A nanobody against limonene-1,2-epoxide hydrolase

A lone aspartate supplies the only charged side chain at this site on an actinomycete limonene-1,2-epoxide hydrolase, a surface otherwise rich in nonpolar residues and glycines. All structures and binding effects here are predicted by computation, not measured in a laboratory.

Target: MSSAPSPAATVDAFIAAICADDLERALTMVSDDVVYDNVPVGAVEGPDGIRQVLGGFLAPATGIDWVVHRQVAEGGTVMNERTDRFEMGGTWHELPVMGVFEVADGRITLWRDYFDMAPLQALLGGG

Starting nanobody: QVQLQESGGGLVQAGGSLRLSCAASGNVPSINGVGWYRQAPGKEREFVAAIMAFDLTAYADSVKGRFTISRDNAKNTVYLQMNSLKPEDTAVYYCASDRRKYWGQGTQVTVSS

The two are predicted to dock like this:
Amino acid sequence: MSSAPSPAATVDAFIAAICADDLERALTMVSDDVVYDNVPVGAVEGPDGIRQVLGGFLAPATGIDWVVHRQVAEGGTVMNERTDRFEMGGTWHELPVMGVFEVADGRITLWRDYFDMAPLQALLGGG
Amino acid sequence: QVQLQESGGGLVQAGGSLRLSCAASGNVPSINGVGWYRQAPGKEREFVAAIMAFDLTAYADSVKGRFTISRDNAKNTVYLQMNSLKPEDTAVYYCASDRRKYWGQGTQVTVSS
């Protein structure tokens, strides 16, 4: 009997790995052709793309706590509402996010996050 | 393996400017997510600024509006432009990559009254 995780369980494990600061374990749960799409910023492909983009976003963080408030799944599609919290310089910052995931064969093939760019820019302090 | 080398530190009067450089060599893909940190005598090392994918940048509250981080991908170099310097900015400045796995040797910045 196969024990392959459901799409929802796959996304749960993926977020848990990121919160544990274990990006390489998280990347074992994505496909080779995964699309990582941060809608206000742009999209990248493949595990190396996620490593560069997500690793870059988390570079100043000393704590990661992505809190999923709601999650629904239908077939291979998983959607969640979450608050992506991270600690930088002793202060916790929060970004509200809506995420869409496509999962096939226990691997994420699409990860698309919708969020408001203005709060993100203010939070990061960049221009 | 990534090697990082800071340069550009020195002595400057309050209100002045300096530009720090962080040159990366070795496994080049780590230039995304390069951060600047500083440590004043008797204090903990603290975050200053970071540059991320898509040229997104992050700054500590104490330096916002005065410091600007940028990069030159052709030279694998990240810069920290420090304007309106204050004596409180006196510290050894370090760059780090790969979520603080690799660190440079540091460069001294001293801001006199």

Numbering runs sequentially along each chain, not by an antibody scheme. Substitutions are always in the binder, and each variant is compared with the baseline, the best design so far.

Variant 1. Q: T57 in CDR2 only grazes target L124, G125 and G126. Does T57->L reduce the binder's hold? A: No, the predicted hold becomes firmer, and L57 joins the baseline. It hydrogen-bonds through backbone to target Q121 and G126, while binder A53 gains contact with target G56. Leucine may help by settling the loop's position.

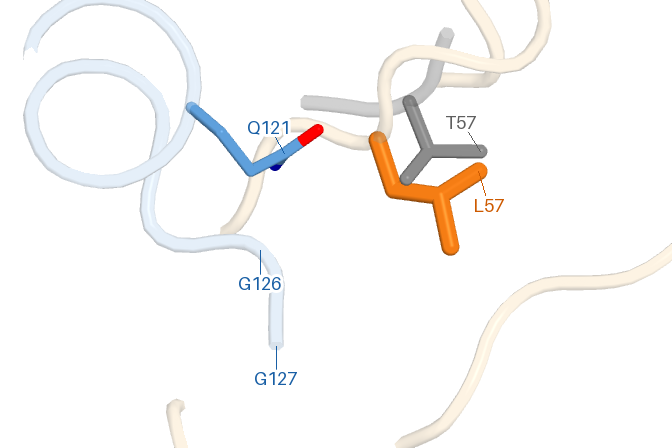
T57->L near target Q121 and G126, with the old side chain gray, the new one orange and target residues blue. Throughout, dashed lines are the polar contacts of just the one model drawn; the text goes by what most predictions agree on, which may be fewer bonds.

Variant 2. Q: G33 in CDR1 brushes target G56 and A59. Is G33->N deleterious to binding? A: Yes, it is predicted to be severely deleterious. No reliable bound arrangement emerges, perhaps because a side chain has no room against the target helix.

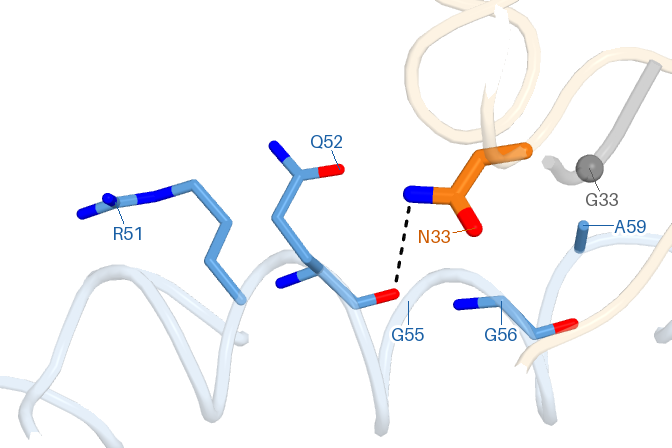
G33->N near target G55, G56 and A59.

Variant 3. Q: In CDR2, M52 rests on target F57, P60 and L124, and F54 on target N38, V41 and V53. Is M52->P + F54->L bad news? A: Yes, very bad news for predicted binding. The model cannot place the binder with confidence. Proline may distort the loop, or leucine may cover too little surface; the pair leaves this open.

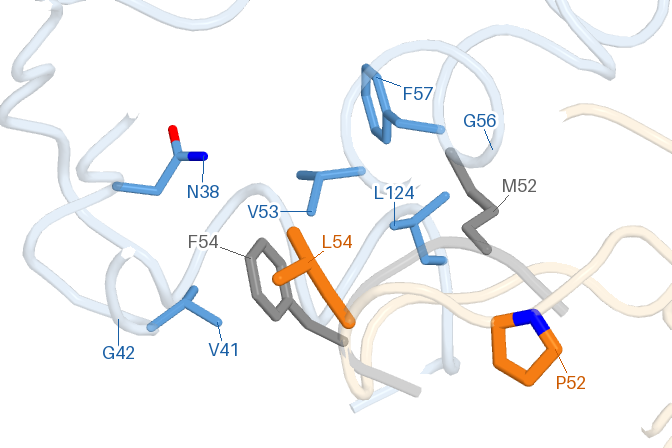
M52->P + F54->L near target V41, V53, F57 and L124.

Variant 4. Q: L56 in CDR2 lies against target L120, Q121 and L124. Does L56->V loosen the hold? A: Yes, the predicted hold is greatly reduced, with no dependable docking. Valine is shorter and branches near the backbone, so it probably cannot match leucine's fit.

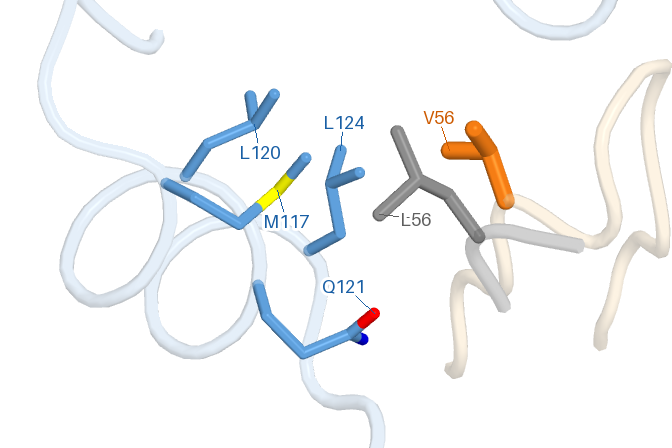
L56->V, laid onto the earlier design's pose, near target L120, Q121 and L124.

Variant 5. Q: Y59 in CDR2 shares a backbone hydrogen bond with target L124 and touches target G126. Is Y59->W deleterious? A: Yes, the computed binding is weaker. Tryptophan touches target G125 and the hydrogen bond disappears, suggesting that the larger ring displaces the backbone.

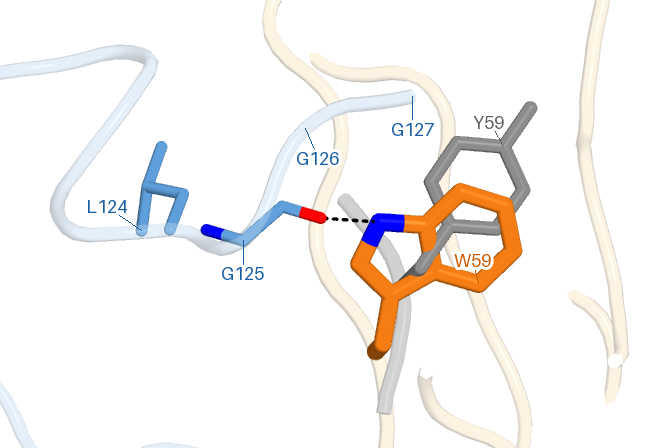
Y59->W near target L124, G125 and G126.

Variant 6. Q: F54 covers target N38, V41 and V53. Is F54->G bad news for binding? A: Yes, the prediction is much worse, and the binder's placement becomes uncertain. Glycine removes the ring and adds flexibility, probably leaving the two valines uncovered.

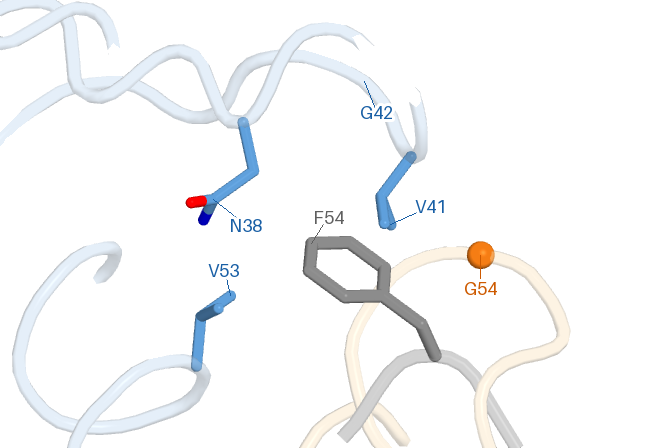
F54->G near target N38, V41 and V53.

Variant 7. Q: F54 meets target N38, V41 and V53, while Y59 meets target L124 and G126. Does F54->L + Y59->F weaken the hold? A: Yes, the predicted hold falls sharply, and no credible complex forms. F54->L appears in both this pair and variant 3, which makes it a suspect, but it is not tested alone.

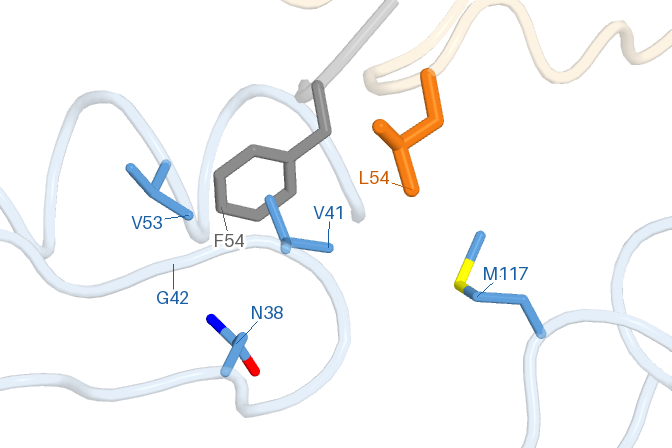
F54->L near target N38, V41 and V53.

Variant 8. Q: G33 makes only glancing contact with target G56 and A59. Is G33->L deleterious? A: Yes, strongly so in the prediction, which finds no trustworthy binding position. Polar and nonpolar replacements fare alike, pointing to limited space or a backbone shape that needs glycine.

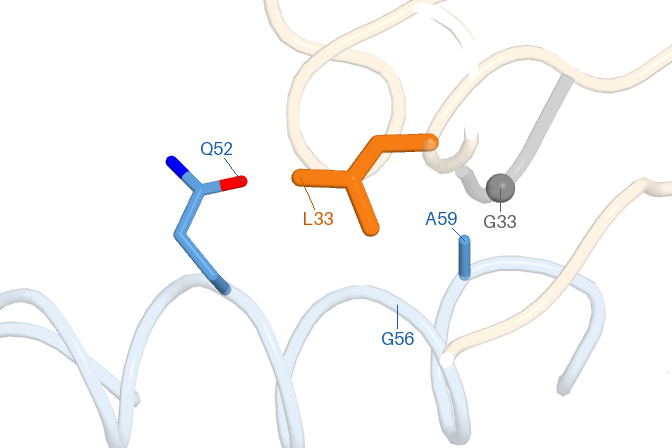
G33->L near target Q52, G56 and A59.

Variant 9. Q: A53 in CDR2 touches target V53 and G56, and L56 touches target L120, Q121 and L124. Is A53->Y + L56->Y bad news? A: Yes, predicted binding is far poorer, with no well-defined complex. Either ring could crowd its target helix, and their effects cannot be separated.

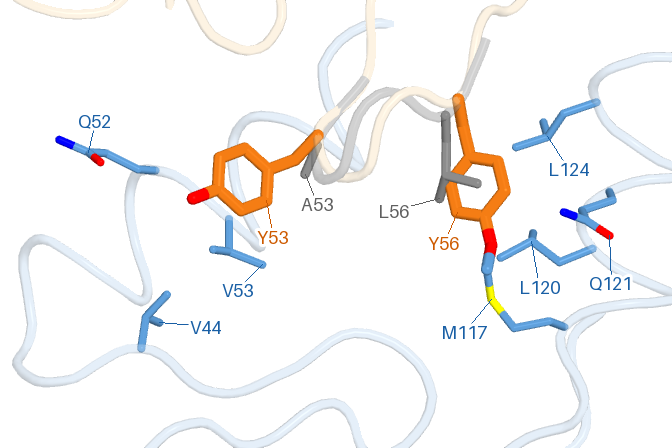
A53->Y + L56->Y near target V53, L120, Q121 and L124.

Variant 10. Q: R100 in CDR3 hydrogen-bonds to the backbone of target A61. Does R100->A reduce the hold? A: Yes, the modelled hold is reduced. Alanine makes no lasting contact, and framework F47 loses touch with target P60. Alanine is probably too short to reach this edge of the site.

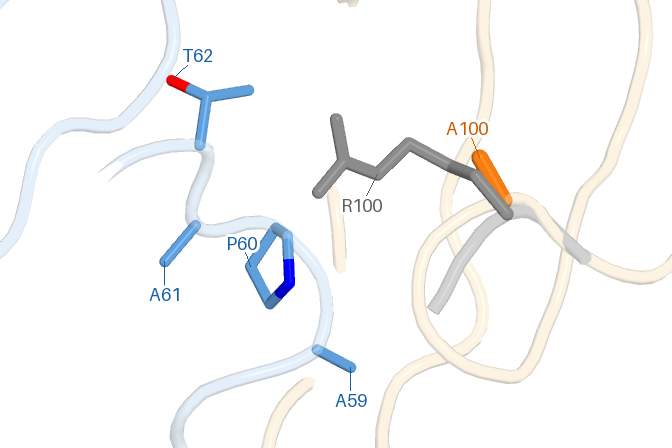
R100->A near target P60, A61 and T62.

Variant 11. Q: L56 nestles against target L120, Q121 and L124. Is L56->F deleterious? A: Yes, the predicted damage is large, and no convincing docking remains. Phenylalanine is also hydrophobic, so shape seems to matter as much as oiliness.

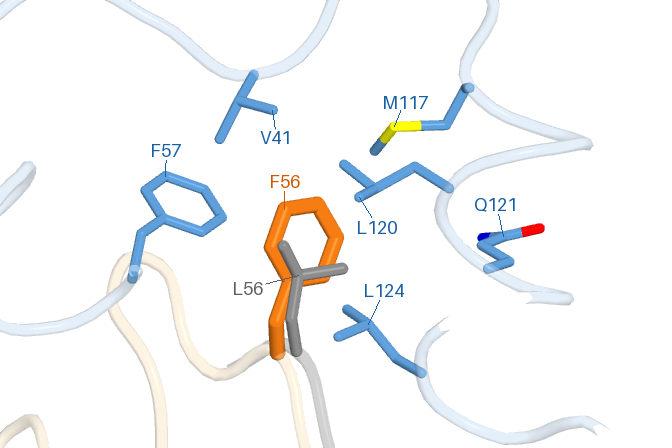
L56->F near target F57, L120, Q121 and L124.

Variant 12. Q: A58 in CDR2 sits against target M88 and L124. Is A58->T bad news? A: Yes, very bad news in the model, which cannot settle on a bound position. Threonine probably brings too much bulk, along with a hydroxyl, into a snug nonpolar spot.

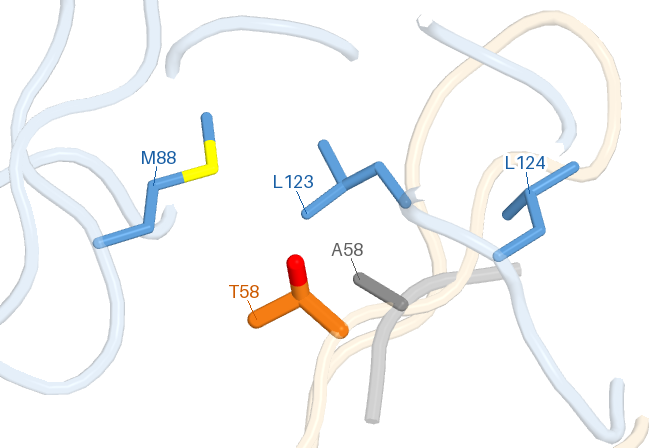
A58->T near target M88 and L124.

Variant 13. Q: A53 rests on target V53 and G56. Does A53->S reduce the hold? A: No, the predicted hold becomes firmer, and S53 enters the baseline alongside L57. Serine hydrogen-bonds to the backbone of target V53 and F57, gains a backbone-to-backbone bond with G56, and lies against all three. Its hydroxyl seems to supply a polar partner while adding little bulk.

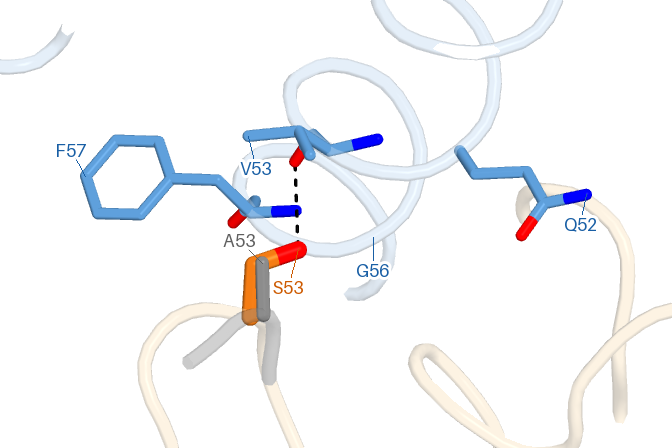
A53->S near target V53, G56 and F57.

Variant 14. Q: S30 in CDR1 has no consistent target contact. Is S30->H deleterious? A: No, it is predicted to be about neutral, and the baseline stays. Histidine touches target Q52, and binder L57 shows its backbone bond to target G126 again. These peripheral contacts apparently add little.

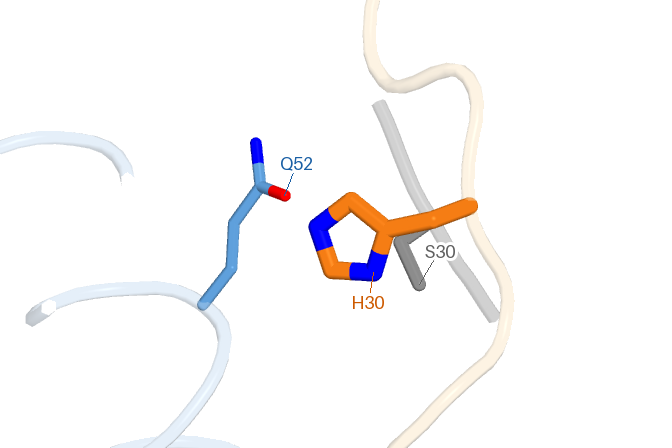
S30->H near target Q52.

Variant 15. Q: R99 in CDR3 forms a salt bridge with target D21 and touches target G55 and A59. Is R99->I bad news? A: Yes, it is bad news for predicted binding. Isoleucine meets target L23 and G55 but cannot pair with the aspartate, the likely cost. Binder F47 also loses contact with target G89, and binder S53 with target G56.

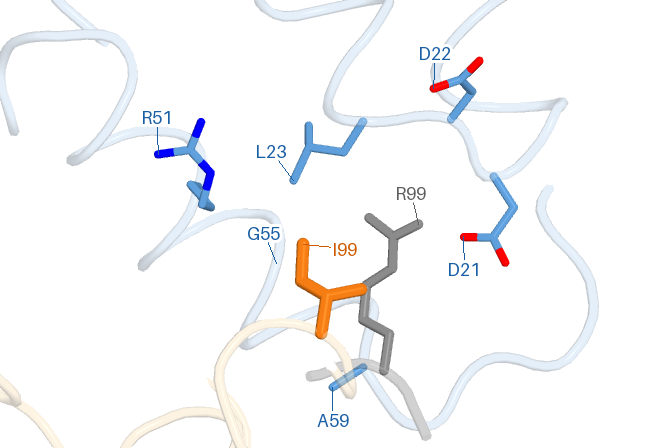
R99->I near target D21, L23 and G55.

Variant 16. Q: R99 again starts paired with target D21, beside target G55 and A59. Does R99->L weaken the hold? A: Yes, the expected hold is reduced. Leucine touches target L23, G55 and A59, and binder Y37 gains a hydrogen bond to that alanine's backbone. Even so, these contacts seem unable to replace the charge pair.

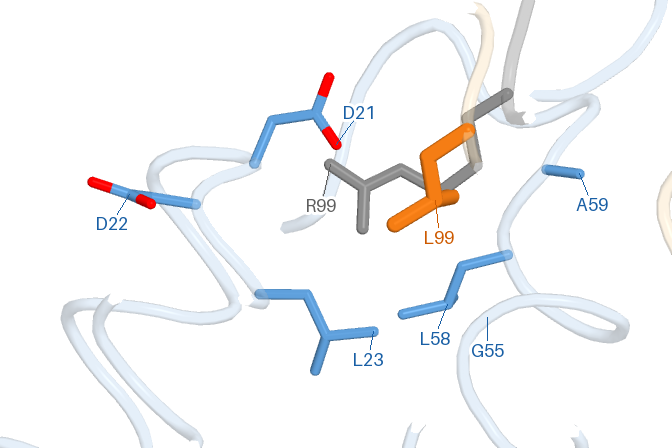
R99->L near target D21, L23, G55 and A59.

Variant 17. Q: L56 now contacts target F57, L120, Q121 and L124. Is L56->W deleterious? A: Yes, heavily so by prediction. Tryptophan trades target Q121 for M117, binder S53 loses its packing and backbone bond with target G56, and binder F47 leaves target G89. The bulky ring plausibly shifts the whole loop, again suggesting a spot shaped for leucine.

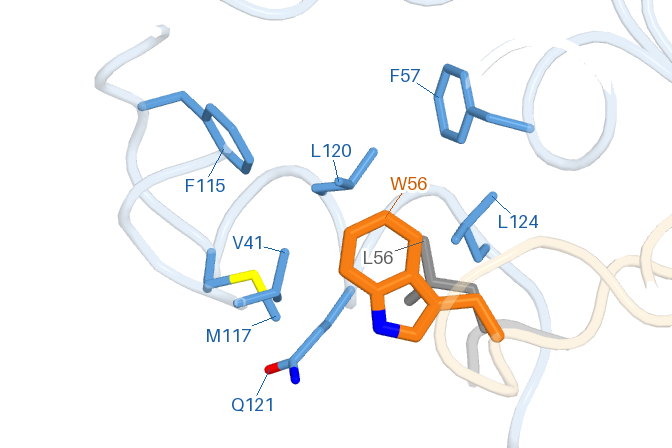
L56->W near target F57, M117, L120 and L124.

Variant 18. Q: F54 now touches target N38, V41, V53, F57, M117 and L120, while R100 bonds to the backbone of target A61. Is F54->Y + R100->L bad news? A: No, it is good news for predicted binding, and both are kept. Y54 touches only target V41 and V53, and L100 rests on target T62. Binder N32 gains a hydrogen bond to the backbone of target Q52, and R99 packs closer to target D21 and L58, though F47 loses target P60. Tyrosine keeps an aromatic ring, and leucine reaches where alanine does not, but neither can be credited alone.

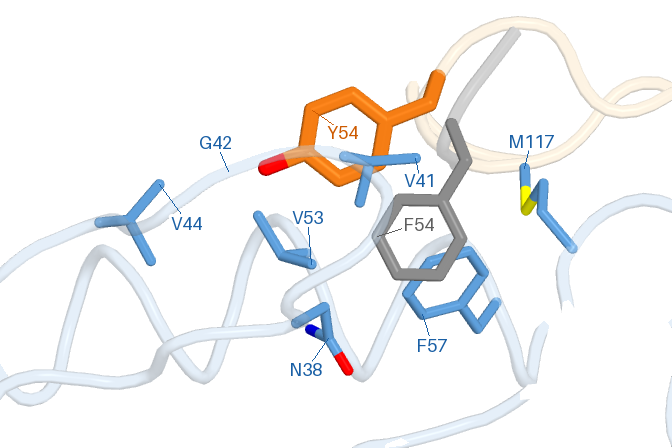
F54->Y near target V41, V53 and F57.

The best design carries A53->S + F54->Y + T57->L + R100->L. Its predicted binding is far better than that of the start, and its interface is modelled with confidence.

Final nanobody: QVQLQESGGGLVQAGGSLRLSCAASGNVPSINGVGWYRQAPGKEREFVAAIMSYDLLAYADSVKGRFTISRDNAKNTVYLQMNSLKPEDTAVYYCASDRLKYWGQGTQVTVSS

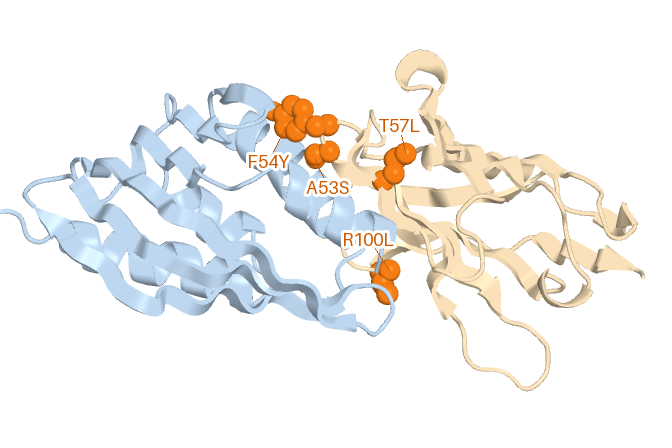
The final complex, with the target pale blue, the binder pale orange and side chains that differ from the start as orange spheres.

The predictions favor a closely fitted CDR2 on the nonpolar surface around target F57, M88, L120 and L124. That means leucine at binder position 56, alanine at 58 and an aromatic ring at 54 over target V41 and V53. M52 lies centrally, though it is never changed alone. Serine at 53 suits the backbone of the neighboring target helix, while leucine at 57 and tyrosine at 59 do well near the target's tail. Outside CDR2, the models favor glycine at 33, arginine at 99 for target D21, and a side chain at 100 long enough to reach target A61 or T62.

They disfavor added bulk at binder positions 33, 58 and 59, valine or rings at 56, glycine at 54, alanine at 100, and a nonpolar replacement for the charge at 99.